# Designing a nanobody against a Caballeronia MarR family protein

A cysteine, set in a strand between a valine and an alanine, is the most distinctive residue of the surface considered here, which consists mostly of strands and loops. It belongs to our target, a MarR family protein from Caballeronia, and the sequence shown may be just one domain.

Target: MKTFTDLVWAKKVKPSQKLLLLALARRSESTNGVCAITAPELAAEMCVSLMTVWKAVRELEAAGLLMVERNDHAAPNVYGLRMGDF

The binder is a nanobody (VHH) of 117 residues, whose variable loops are CDR1, CDR2 and CDR3.

Starting design: QVQLVESGGGLVQPGGSLRLSCAASRSISKYYVGGWYRQAPGKERESVASHLLRGMILYADSVKGRFTISRDNAKNTVYLQMNSLKPEDTAVYYCTTANVLTGEVSWGQGTQVTVSS

All structures and all verdicts on binding here come from computation, and none from experiment. Residues are numbered sequentially along each chain, with no antibody scheme. Each round mutates the template, meaning the best nanobody so far. We begin with the starting design, which cannot be placed reliably on the target.

Round 1. What does a large aromatic side chain in CDR2 do, as in Ser50→Trp? Result: it is predicted to be harmless, but no help. Neither version has a dependable pose, so there are no contacts to compare, and the template stays.

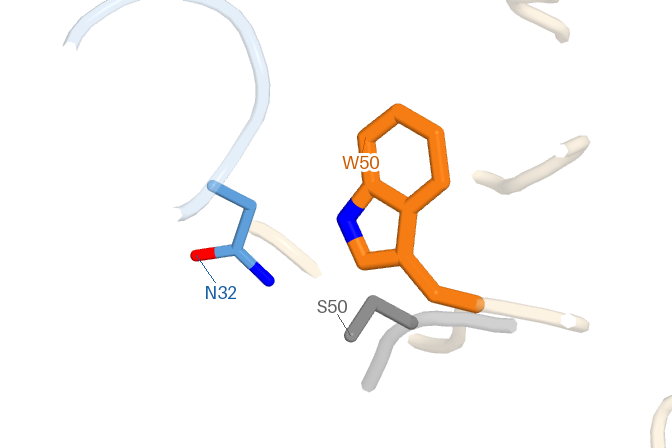
Ser50→Trp near target Asn32, with the old side chain in gray, the new one in orange and the target in blue. Only one of the repeated predictions is pictured each time, with dashes for its possible hydrogen bonds; the text follows the consensus of the predictions, so the two can differ.

Round 2. What if CDR2 gains a charge and CDR3 a ring, through Leu52→Asp + Val100→Phe? Result: this variant is predicted to bind more weakly and is dropped. With its placement still uncertain, contacts cannot tell us which mutation is responsible.

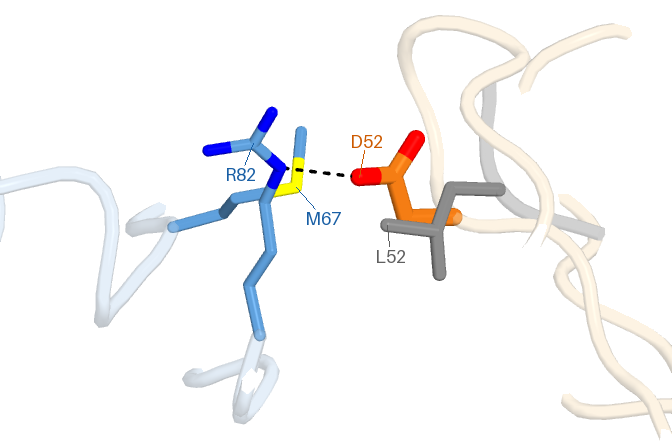
Leu52→Asp near target Met67 and Arg82, with the old binder laid onto the new pose.

Round 3. Does it matter if Leu53→Gly removes a CDR2 side chain altogether? Result: predicted binding is about the same. Glycine allows the backbone more freedom, but no clear docking position emerges, and we keep leucine.

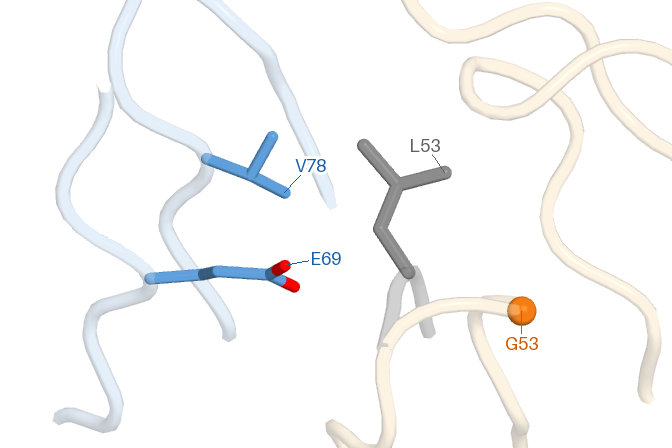
Leu53→Gly with target Glu69 and Val78.

Round 4. How about Val33→Thr in CDR1, which keeps the branched shape and swaps a methyl for a hydroxyl? Result: the swap is predicted to be harmless. The pose remains unresolved, and with nothing gained the template is unchanged.

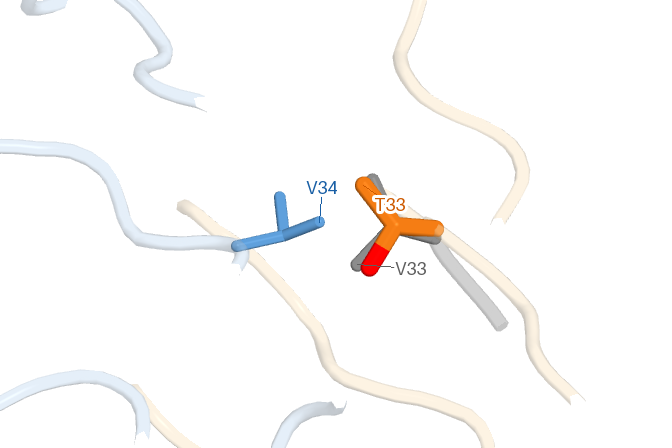
Val33→Thr beside target Val34.

Round 5. What follows from Leu58→Ile + Val105→Arg, a shifted branch in CDR2 and a positive charge in CDR3? Result: the nanobody is predicted to bind much as before. It still has no trustworthy position on the target, and neither mutation is kept.

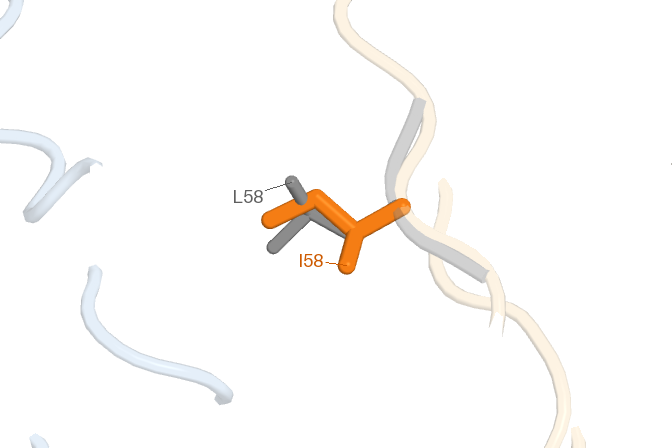
Leu58→Ile, with the old binder laid onto the new pose and no target residue near enough to draw.

Round 6. Suppose both CDR2 replacements are aliphatic, as in Ser50→Leu + Leu58→Ile: what then? Result: the pair is predicted to be neither helpful nor harmful. A greasier loop does not settle the pose, so we stay with the starting design.

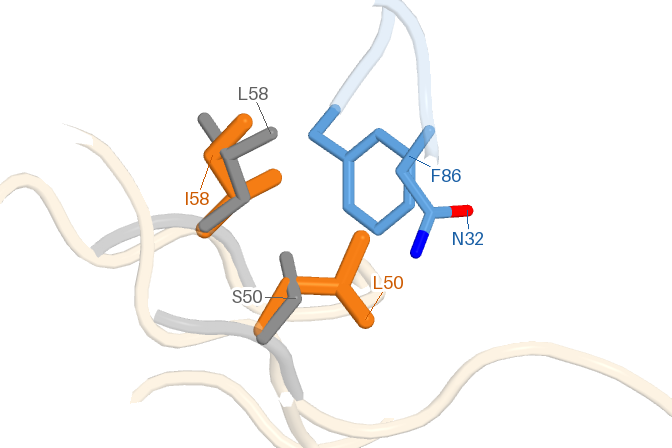
Ser50→Leu + Leu58→Ile with target Asn32 and Phe86, the old binder superimposed on the new pose.

Round 7. What do an amide and a shorter hydrophobic side chain do in CDR2, with Ser50→Asn + Leu52→Val? Result: predicted binding hardly moves. There is no reliable interface to interpret, and both mutations are set aside.

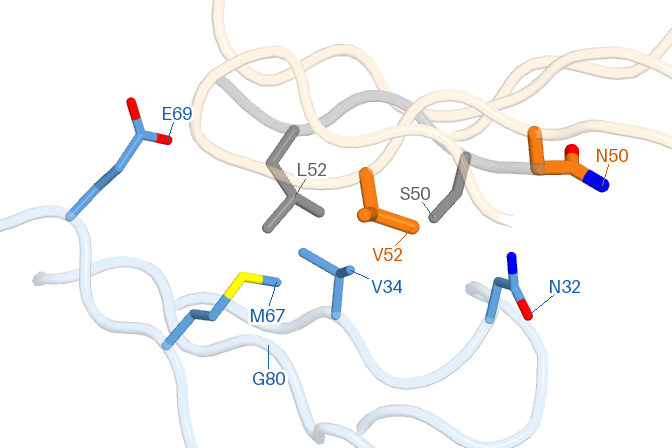
Ser50→Asn + Leu52→Val with target Asn32, Val34, Met67, Glu69 and Gly80.

Round 8. How does CDR2 take a long, positive side chain and a small one, Ser50→Lys + Leu53→Ala? Result: the variant is predicted to bind more tightly and becomes the template. A credible pose now appears. Binder Lys50 hydrogen-bonds to the backbone of target Asn32 and Leu81 and rests against target Phe86, while the backbone of binder Ala53 bonds to target Glu69. Lysine plausibly offers a reach and a charged tip, suited to backbone carbonyls, that serine, tryptophan, leucine and asparagine lack. Still, the two mutations arrive together and share the credit.

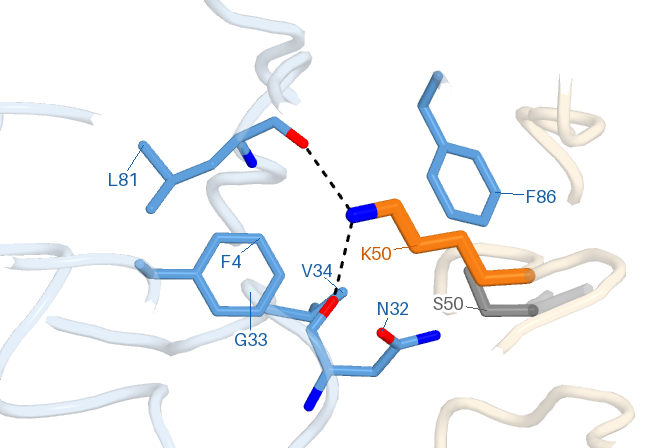
Ser50→Lys among target Phe4, Asn32, Gly33, Val34, Leu81 and Phe86.

Round 9. What happens with Lys50→Ser + Leu101→Glu, which restores serine in CDR2 and puts an acid in CDR3? Result: the pair is predicted to be very harmful, and the template stands. Before the change, binder Lys50 links two stretches of target backbone and binder Leu101 lies against target Pro76. After it, the pose is no longer dependable. Either loss could contribute.

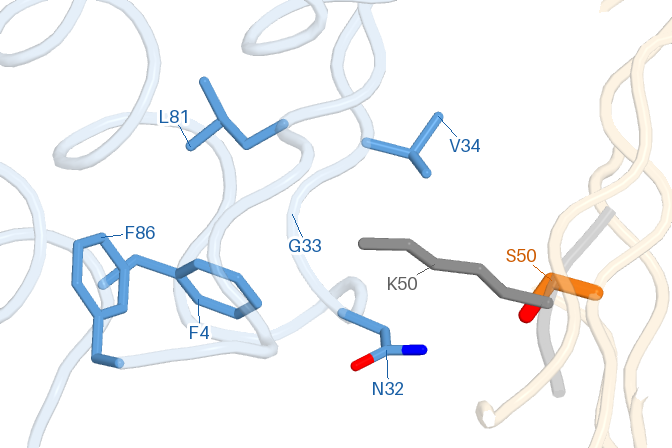
Lys50→Ser among target Phe4, Asn32, Gly33, Val34, Leu81 and Phe86.

Round 10. And with two serines in CDR2, Lys50→Ser + Leu58→Ser? Result: this nanobody is predicted to bind more weakly and is discarded. In the template, binder Leu58 touches target Met67, Arg82 and Phe86, whereas the variant cannot be placed with confidence. Both variants that give up Lys50 lose the pose, which suggests that it is an anchor, although neither tests it alone.

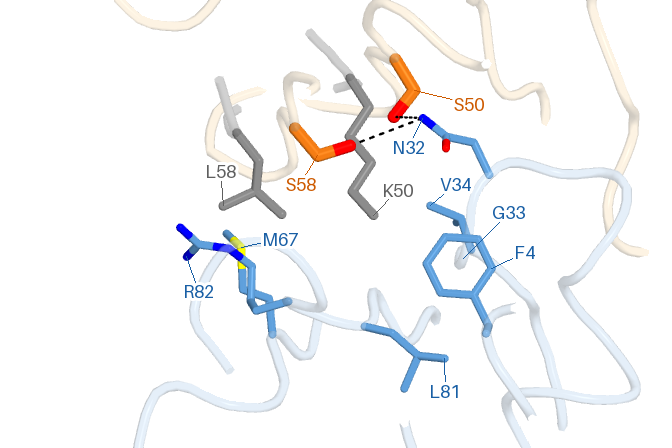
Lys50→Ser + Leu58→Ser with target residues including Asn32, Val34, Met67, Leu81 and Arg82.

Round 11. What does Leu58→Asp do by itself, replacing a hydrophobic CDR2 side chain with an acid? Result: it is predicted to be helpful and joins the template. Binder Asp58 still lies against target Met67 and Arg82, trades Phe86 for Met83, and adds a salt bridge to Arg82 and a hydrogen bond to the Met83 backbone. Binder Lys50 also gains packing against target Asn32, Val34 and Met83. Binder Glu46 is no longer close to the like charge of target Asp85, though binder Tyr31 and Ser47 stop packing against target Pro76 and Phe86, respectively. The gain belongs to this one mutation, probably because a carboxylate complements the arginine as leucine cannot.

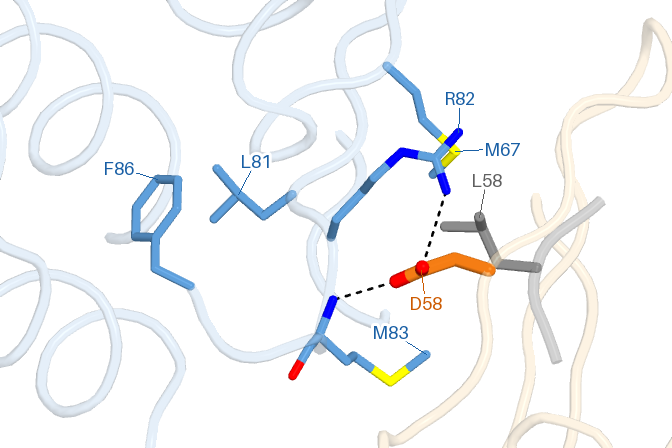
Leu58→Asp with target Met67, Leu81, Arg82, Met83 and Phe86.

Round 12. Does the kind of positive side chain matter, as in Lys30→Arg + Arg54→Lys? Result: the variant is predicted to bind more tightly, and both mutations are carried forward. In CDR1, binder Lys30 only grazes target Asn71, whereas Arg30 hydrogen-bonds to it. In CDR2, binder Lys54 does what arginine does there, bonding through its backbone to target Glu69, packing against it, and bonding to target Asn71 and the Arg70 backbone. The new bond from the longer Arg30 is the likelier explanation, but it is not tested separately.

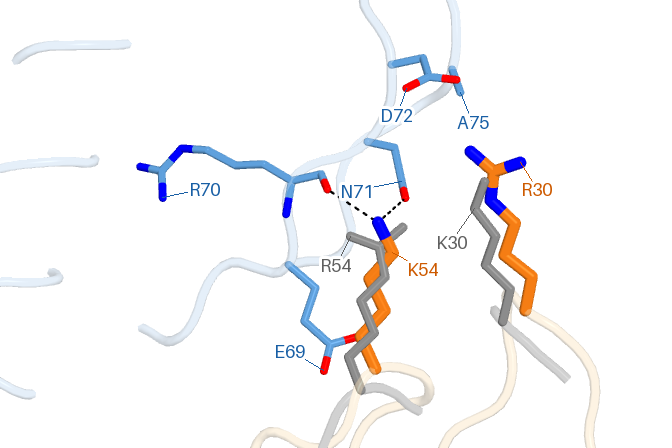
Lys30→Arg + Arg54→Lys with target Glu69, Arg70, Asn71, Asp72 and Ala75.

Round 13. What do you expect from Asp58→Asn + Leu101→Pro, an amide in CDR2 and a proline in CDR3? Result: the nanobody is predicted to bind far more weakly, so neither is kept. Binder Asn58 retains the packing and the bond to the target's Met83 backbone, but the salt bridge to target Arg82 is gone. Binder Leu101 brushes target Ala36 and Pro76, while Pro101 makes no lasting contact. Binder Arg30 and Tyr31 lose their bonds to target Asn71, and Tyr31 leaves target Ala36. New packing by binder Ser47, Val100 and Val105 does not compensate. The missing charge, a loop constrained by proline, or both may be responsible.

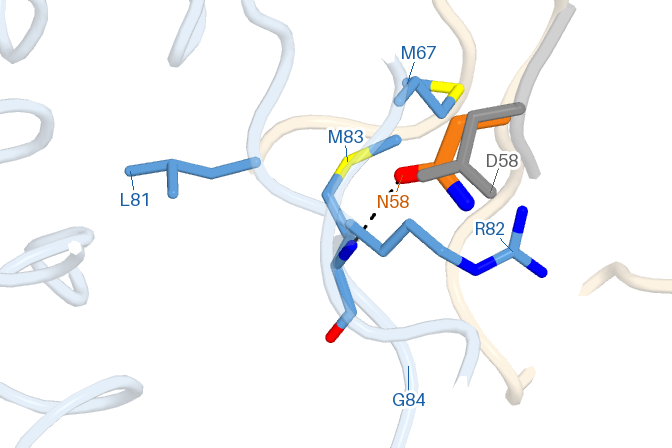
Asp58→Asn with target Met67, Leu81, Arg82, Met83 and Gly84.

Round 14. How does CDR3 fare with one smaller and one larger side chain, Thr96→Ser + Val100→Phe? Result: the combination is predicted to be harmful and is dropped. Binder position 96 loses its faint contact with target Asn32. Binder Phe100 keeps valine's contacts with target Val34 and Cys35 and adds Thr31, Ala36 and Val78. However, binder Tyr31 loses its packing against target Ala36 and its bonds to target Asn71 and the Pro76 backbone. The ring may be crowding out a more useful neighbour.

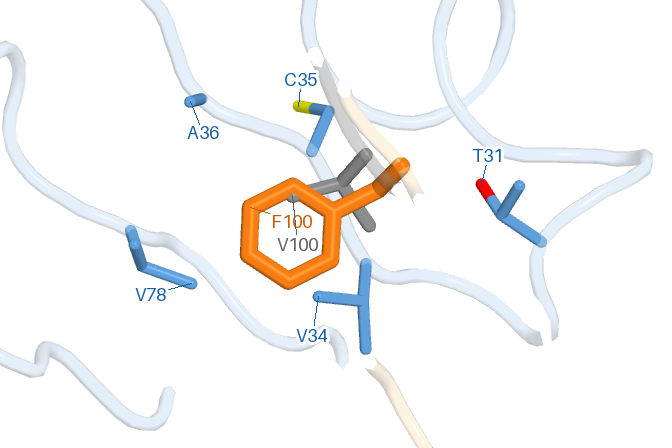
Val100→Phe with target Thr31, Val34, Cys35, Ala36 and Val78.

Round 15. What about larger residues in both CDR1 and CDR2, Val33→Phe + Gly55→Arg? Result: this design is predicted to bind more weakly, leaving the template in place. Binder Phe33 touches target Asn32 as well as valine's partner, target Val34. Binder Arg55 preserves glycine's backbone bond to target Glu69, and binder Leu101 settles against target Ala36 and Pro76. These contacts do not explain the decline.

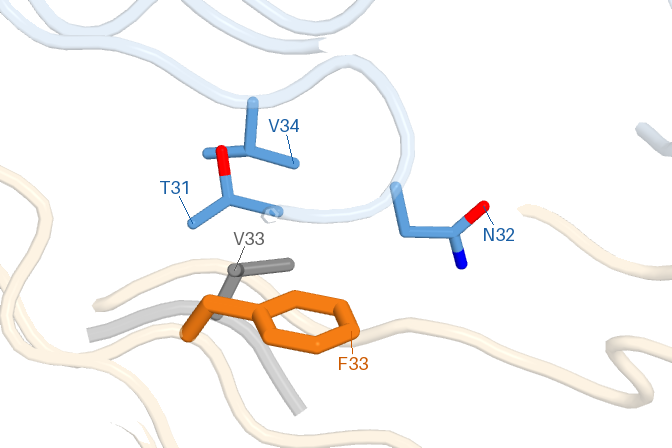
Val33→Phe with target Thr31, Asn32 and Val34.

Round 16. And if that ring has a different CDR2 partner, in Val33→Phe + Ile57→Lys? Result: the pair is predicted to be harmful and is not adopted. Binder Phe33 now meets target Thr31 in addition to Val34. Binder position 57 exchanges a glancing contact with target Met67 for a backbone hydrogen bond to target Arg82, while binder Arg30 loses its bond to target Asn71. Two setbacks with Phe33 suggest that bulk fits poorly here, though it is never tried alone.

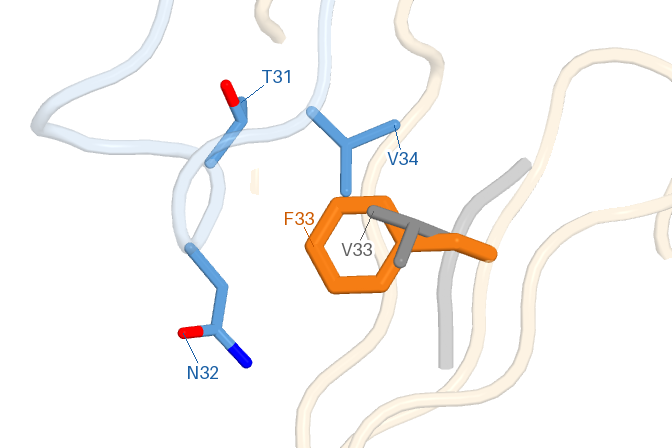
Val33→Phe beside target Thr31, Asn32 and Val34.

The best design overall is the template from round 12, carrying Lys30→Arg + Ser50→Lys + Leu53→Ala + Arg54→Lys + Leu58→Asp. It is predicted to bind far more tightly than the start, and its interface is modelled with moderate confidence.

Final design: QVQLVESGGGLVQPGGSLRLSCAASRSISRYYVGGWYRQAPGKERESVAKHLAKGMIDYADSVKGRFTISRDNAKNTVYLQMNSLKPEDTAVYYCTTANVLTGEVSWGQGTQVTVSS

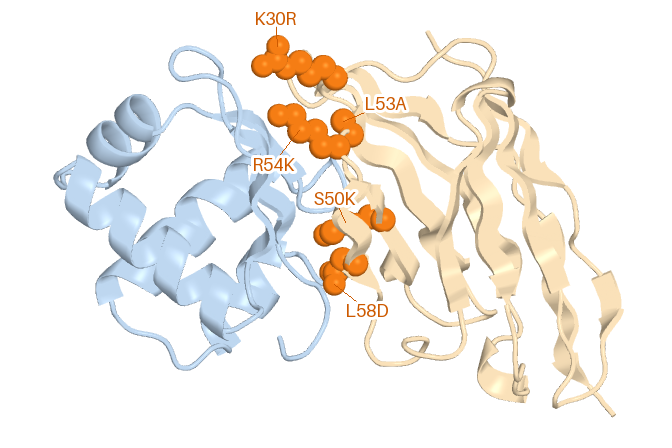
The whole final complex, with the target in pale blue, the binder in pale orange and the side chains that differ from the start as orange spheres.

So what does this target want from a binder? The predictions favor an interface centred on CDR2, with lysine at binder position 50 to reach the backbone of target Asn32 and Leu81, and aspartate at 58 to pair with target Arg82. Between them, hydrophobic binder Leu52 lies against target Val34, Met67, Glu69 and Val78. Binder residues 53 to 56 hold target Glu69 through their backbone, with a small alanine at 53.

Around that core, the favored design uses binder Arg30, Tyr31 and Lys54 to hydrogen-bond to target Asn71, and compact valines at binder positions 33 and 100 to cover target Val34. The framework takes part too: binder Tyr37 and Ser47 bond to target Asn32, and binder Glu44 and Arg45 meet the target's N-terminus.

The warnings all come from paired mutations, so they are less certain for any one position. The predictions disfavor giving up binder Lys50 or the charge of Asp58, placing aspartate at 52, putting glutamate or proline at 101, and enlarging 33 or 100 to phenylalanine, even when the ring touches more of the target.